Fitting a minibinder to a DUF6378 protein

The binder covers a largely helical surface of a DUF6378 domain-containing protein from Pseudomonadaceae, a stretch of nonpolar side chains bordered by charged and polar ones. It is a 69-residue minibinder that meets this surface mainly with its first, third and fourth helices.

Target: MRAPDFLKAGLGHMQDRAVTYDKPQGERSMGMTVALANVLLAEKLREPLSEEDGWNFMELLKLVRSKQGEFKADNYEDRAAYAGLAGEAAFDERGPKAADQDCIFIEAAPPAGGRS

Starting binder: SIKFSKELIEILEEMAELYPDDVKEEILEMVEEGEADEEEILKLLKKGKDPELADFIEMVYELYKALNQ

Every structure and outcome here is a computed view of the interface, and none comes from a laboratory measurement. Each trial makes one or more swaps in the incumbent, the best design so far, and is judged against it. Swapped residues always belong to the binder.

1. In a word, the prediction for Glu17→Met is neutral. This position in the first helix makes no lasting contact with the target as either glutamate or methionine, so trading charge for a nonpolar chain apparently costs little. The starting design remains the incumbent.

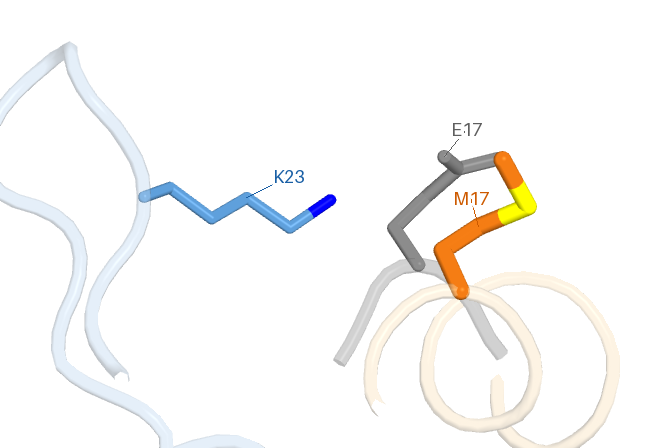
Glu17→Met beside target Lys23, with the old side chain gray, the new one orange and target residues blue, as in all close-ups. In every panel, a dashed line is a polar contact in that particular model; the description keeps to bonds found in a majority of the models.

2. With Glu7→Ala, the binder is predicted to bind as before. Alanine still rests against target Val39, suggesting that this first-helix contact needs no carboxylate. Nearby, binder Phe4 gains target Val39 and Leu40 while binder Leu8 leaves Val39. The swap is not kept.

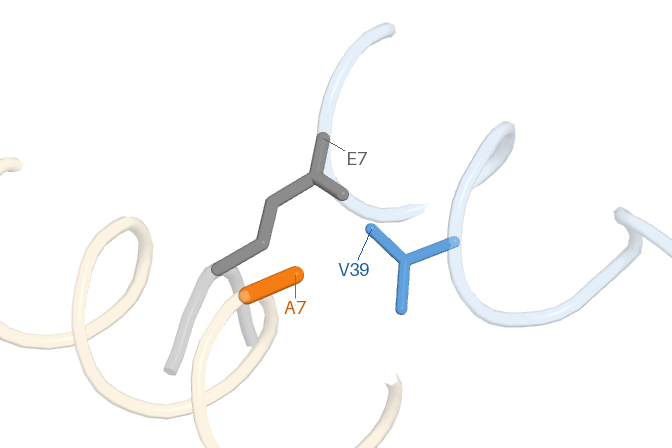
Glu7→Ala with target Val39.

3. The expectation is that Leu42→Arg with Leu53→Val weakens binding. Leu42, in the third helix, lay against target Leu40, and Leu53, in the fourth, against target Ser29 and Met30. The variant cannot be placed reliably on the target. A charge at a nonpolar contact or a shorter, branched side chain could each be responsible, and both are dropped.

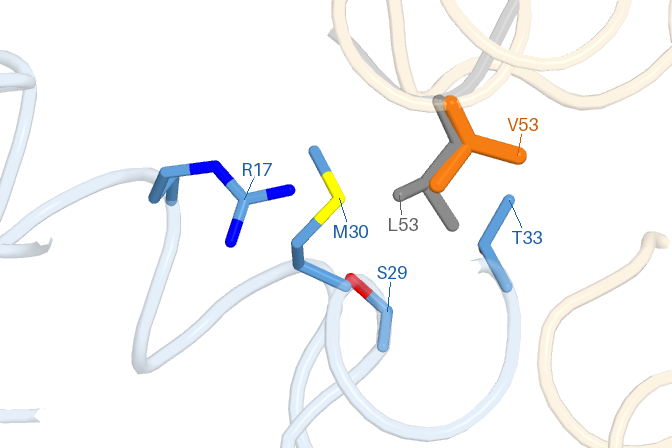
Leu53→Val with target Arg17, Ser29, Met30 and Thr33.

4. The Met59→Leu variant is modelled as binding about as well as the incumbent. Either side chain meets target Phe57 from the fourth helix, so in this pose one nonpolar residue seems able to stand in for the other. Methionine stays.

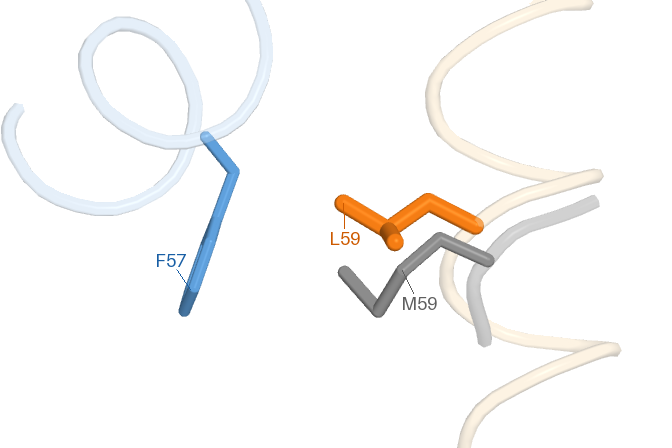
Met59→Leu with target Phe57.

5. Upon Ile11→Phe, the complex is predicted to form less readily. Isoleucine in the first helix fits against target Ala35 and Leu36, whereas phenylalanine leaves the binder's position uncertain. A rigid ring may be too bulky here, and Ile11 is retained.

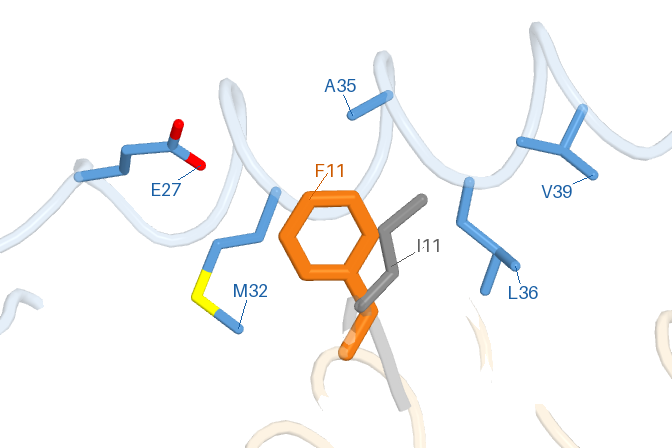
Ile11→Phe with target Glu27, Met32, Ala35, Leu36 and Val39.

6. For Glu38→Pro, the computed verdict is better. Glutamate lay against target Leu40, which proline only grazes, so added contact does not explain the gain. Proline often suits the start of a helix and may steady the third one here, while also removing a charge beside a nonpolar residue. This variant becomes the incumbent.

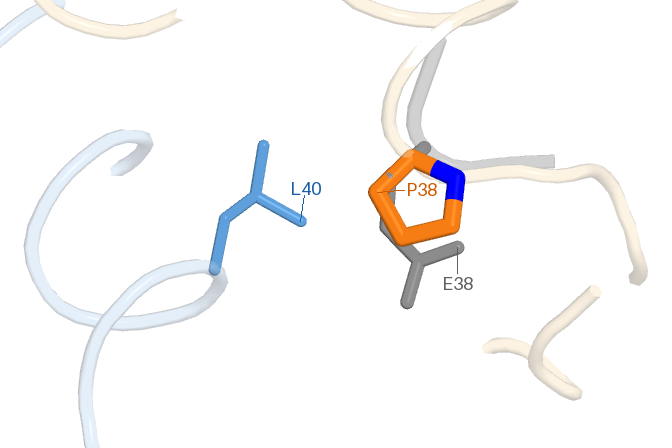
Glu38→Pro with target Leu40.

7. Given Glu17→Gln and Leu42→Lys, the binder is expected to bind far less readily. Position 17 goes from brushing target Lys23 to no persistent contact. Lysine gives up leucine's hold on target Leu40, and binder Met15 and Ile57 lose target Thr33. Since position 17 tolerated methionine, the charge at 42 is the likelier culprit, though it is not tested alone. Neither swap survives.

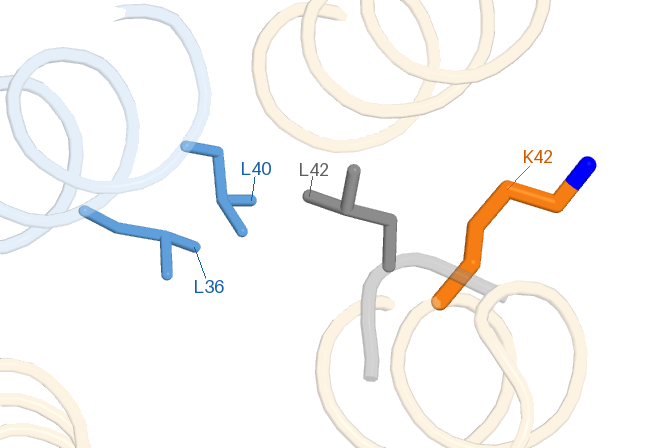
Leu42→Lys with target Leu36 and Leu40.

8. The model suggests that Leu53→Tyr greatly weakens binding. Tyrosine keeps leucine's contacts with target Ser29 and Met30, reaches target Met58 and hydrogen-bonds to the Ser29 backbone. Yet binder Met15 loses target Thr33, and binder Leu18 loses target Met32. The larger ring may disturb the seating of the first helix, at a cost its new contacts cannot repay. Leu53 stays.

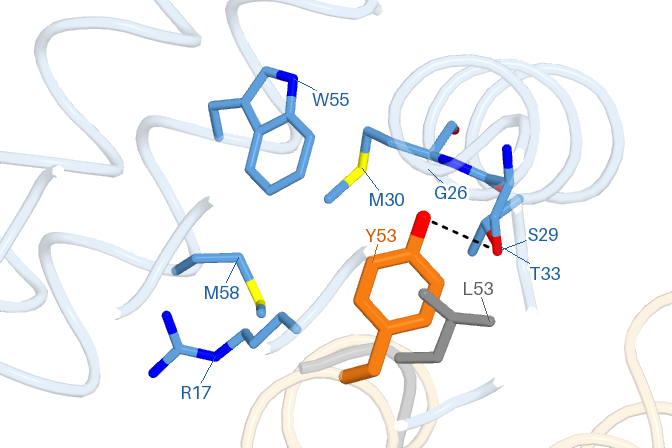
Leu53→Tyr with target Arg17, Ser29, Met30, Thr33, Trp55 and Met58.

9. The variant carrying Asp50→Ile and Ile57→Tyr is predicted to be a far worse binder than the incumbent. In the loop before the fourth helix, isoleucine still touches target Tyr21 but forfeits aspartate's salt bridge to target Arg17; binder Lys49 also loses its backbone hydrogen bond to Tyr21. Tyr57 keeps target Thr33 and adds Leu36. Lost polar pairing, crowding or both may account for the result, and the pair is discarded.

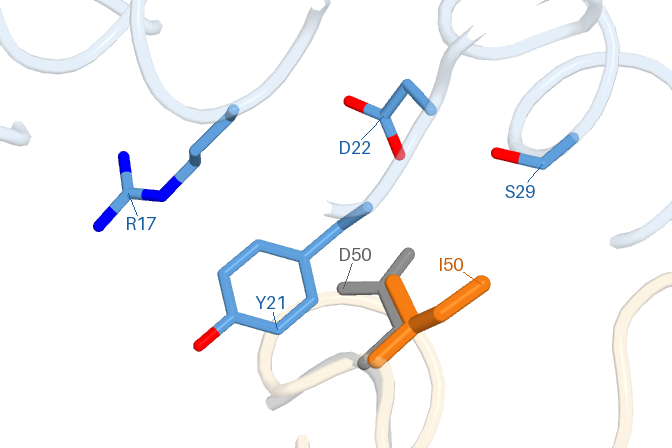
Asp50→Ile with target Arg17, Tyr21, Asp22 and Ser29.

10. Upon Glu14→Ala and Met15→Phe, the modelled complex forms more readily. Alanine gives up a salt bridge to target Lys23 and most of the contact with Met32, but escapes the like charge of target Glu27. Phenylalanine keeps target Met32 and Leu36 and releases Thr33. The pose shifts: the binder's loop loses contacts with target Tyr21, while binder Glu52 settles against target Arg17, Asp55 pairs with target Lys62, and Phe56 reaches target Ser29. This trial cannot apportion the credit, and both swaps enter the new incumbent.

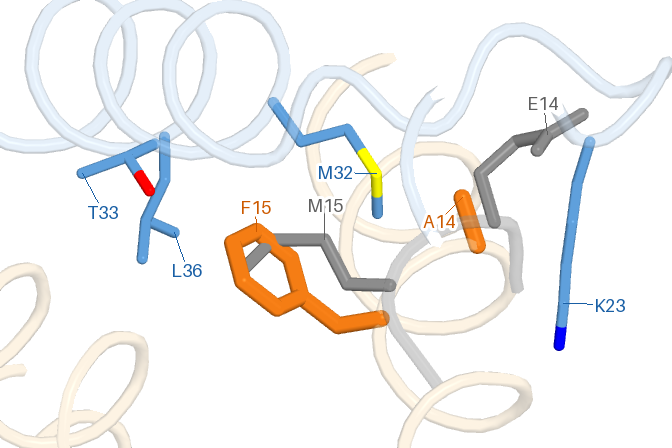
Met15→Phe and Glu14→Ala with target Lys23, Met32, Thr33 and Leu36.

11. The short answer for Phe15→Met, as predicted, is far worse. Methionine regains target Thr33 and the loop returns to target Tyr21, but binder Asp55 loses target Lys62, and Phe56 loses target Ser29 and Trp55. Because Ala14 is still present, this reversal isolates the value of Phe15 in this background. Its ring probably supports the shifted pose, and it is kept.

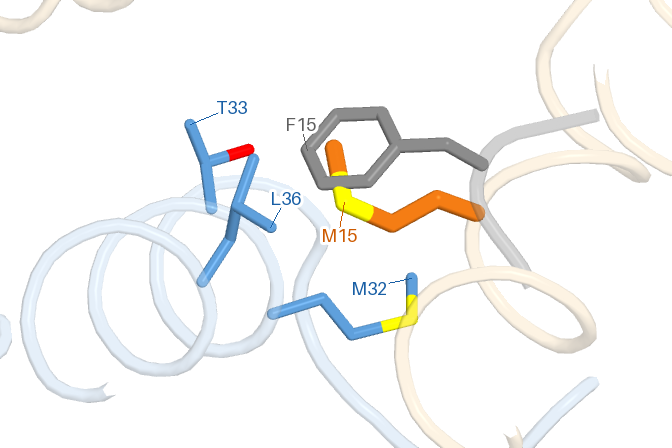
Phe15→Met with target Met32, Thr33 and Leu36.

12. With Leu12→Ala and Met59→Leu, the binder is predicted to bind much less readily. Leu12 only skims target Leu36, but Met59 now nestles among target Met30, Gly54, Phe57 and Met58. The variant finds no dependable placement. Leucine was tolerated at 59 in the earlier pose, but may suit this enclosed site less well; alternatively, shrinking Leu12 may loosen the binder's own core. The incumbent stands.

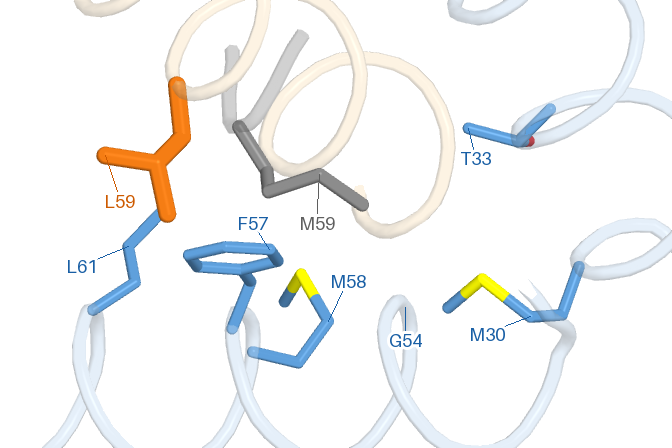
Met59→Leu, laid onto the earlier design's pose, with target Met30, Thr33, Gly54, Phe57, Met58 and Leu61.

13. The forecast is that Glu40→Asp leaves binding about unchanged. Neither acid keeps in touch with the target from this third-helix position, and the swap preserves the charge, so little at the interface should differ. Glu40 remains.

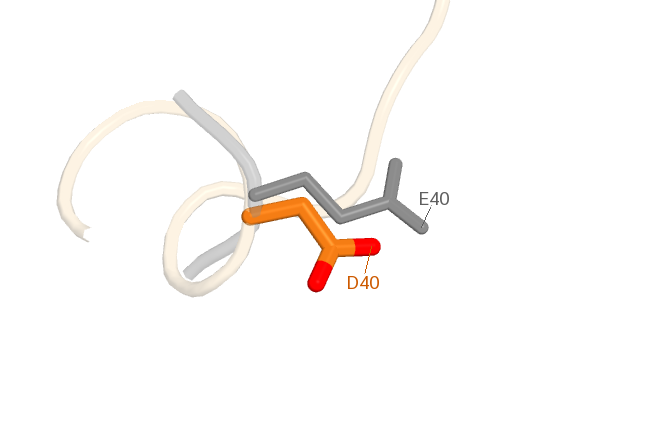
Glu40→Asp, with no target residue close enough to be drawn.

14. The Phe15→Tyr and Glu58→Gly variant is computed to bind far worse than the incumbent. Phe15 sat on target Met32 and Leu36, while Glu58 lay along target Leu61 and formed a salt bridge with Arg65. The new arrangement is uncertain. A hydroxyl may be unwelcome against nonpolar partners, and glycine both removes the bridge and tends to destabilize a helix. Either could suffice, and neither is adopted.

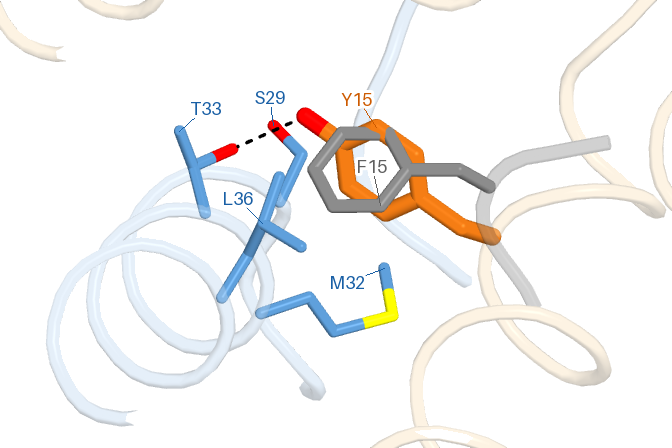
Phe15→Tyr with target Ser29, Met32, Thr33 and Leu36.

15. Upon Leu18→Pro, the complex is expected to form far less readily. Leucine covered target Met32, and with proline no trustworthy pose emerges. Unlike position 38, this site lies late in a helix, where proline's lack of an amide hydrogen probably disrupts the backbone. Leu18 is retained.

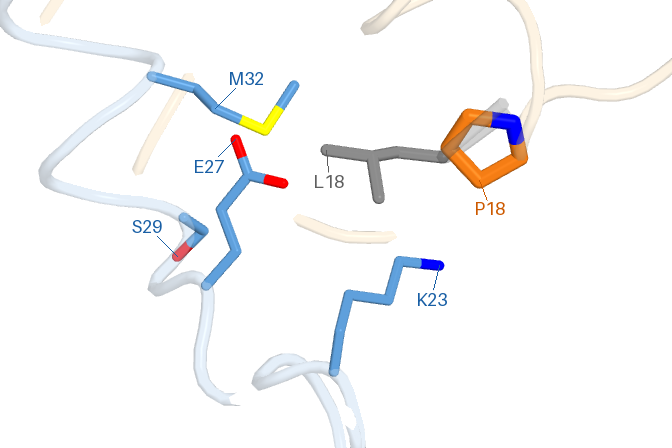
Leu18→Pro with target Lys23, Glu27, Ser29 and Met32.

16. Phe56→Trp can be summed up as a predicted draw. The larger ring keeps target Ser29, Met30, Trp55 and Met58, and exchanges Thr33 for Arg28. Binder Asp50 gains a salt bridge to that arginine, while Leu18 moves from target Met32 to Glu27 and Arg28. This fourth-helix site seems to accommodate either aromatic, and Phe56 stays.

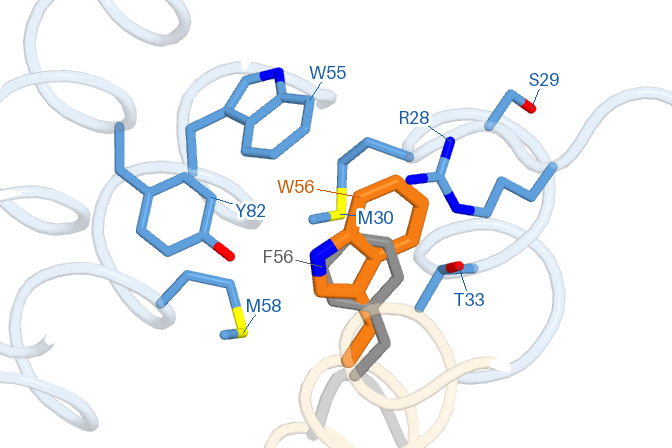
Phe56→Trp with target Arg28, Ser29, Met30, Thr33, Trp55, Met58 and Tyr82.

17. With Ile41→Val, the modelled binder binds less readily. Isoleucine in the third helix just reaches target Leu40, and the shorter valine no longer does so consistently. So faint a contact explains little, and packing within the binder may also suffer. Ile41 is kept.

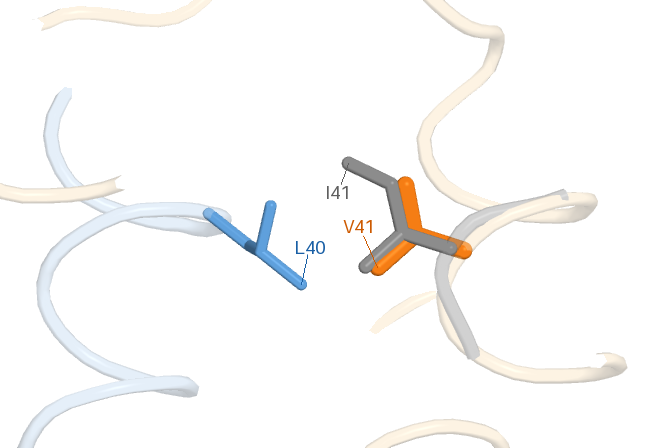
Ile41→Val with target Leu40.

18. The prediction is that Leu12→Lys with Pro38→Asp sharply weakens binding. Leu12 had marginal contact with target Leu36, and Pro38 rests on target Leu40 in the incumbent. With charges at both sites, the binder's placement is unresolved. Both variants altering Leu12 fare badly, which hints at a structural role, but each carries another swap. Leu12 and Pro38 remain.

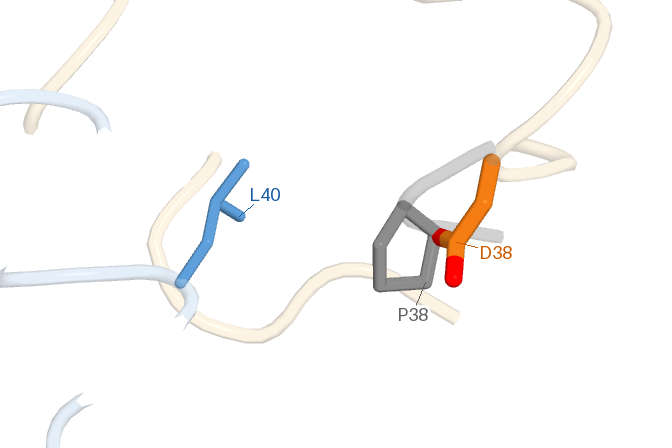
Pro38→Asp, laid onto the earlier design's pose, with target Leu40.

19. The Leu63→Val variant is predicted to be a much poorer binder than the incumbent. Leucine reaches target Phe57, whereas valine merely brushes target Leu41. Further along the fourth helix, binder Asp55 loses target Lys62, and Glu52 loses its packing against target Arg17 and nears the like charge of Asp78. The shorter side chain seems to let the helix slip, and Leu63 stays.

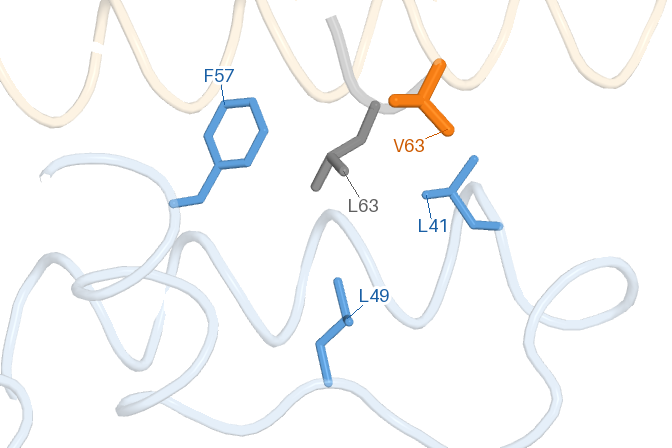
Leu63→Val with target Leu41, Leu49 and Phe57.

The best design overall is that of trial 10, carrying Glu14→Ala, Met15→Phe and Glu38→Pro. It is predicted to bind far better than the starting design, with a confidently modelled interface.

Final binder: SIKFSKELIEILEAFAELYPDDVKEEILEMVEEGEADPEEILKLLKKGKDPELADFIEMVYELYKALNQ

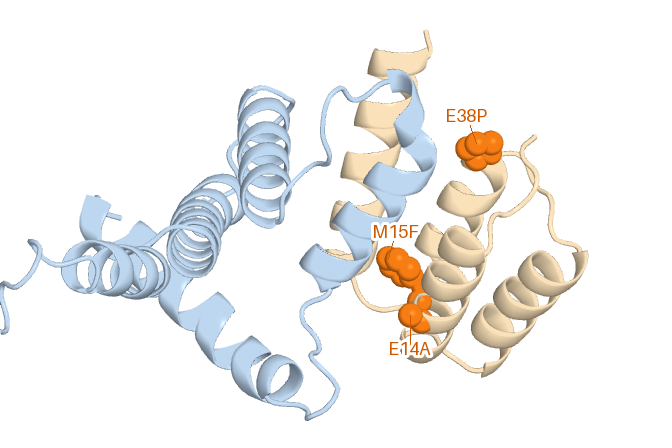
The whole final complex, target pale blue and binder pale orange, with side chains that differ from the start as orange spheres.

The predictions favor a well-fitted nonpolar face with acidic residues at its edge. On the first helix, they favor Ile11 against target Ala35 and Leu36, phenylalanine at 15 over target Met32 and Leu36, and Leu18 on Met32. On the third, Pro38 and Leu42 cover target Leu40, and isoleucine is preferred to valine at 41. The fourth helix offers an aromatic at 56 near target Met30 and Trp55, Met59 and a full-length leucine at 63 against target Phe57, and Tyr64 and Leu67 against target Leu41. Binder Glu52, Asp55 and Glu58 answer the target's basic Arg17, Lys62 and Arg65, though none is tested alone.

The predictions disfavor phenylalanine at 11, tyrosine at 53, proline at 18, valine at 63 and a return to methionine at 15. Less certainly, because the evidence comes from paired swaps, they advise against charges at 12 and 42, loss of the acid at 50, and glycine at 58. Positions 7, 17 and 40 tolerate the single swaps tried. Throughout, the modelled fit of the whole interface matters more than how many contacts one side chain adds.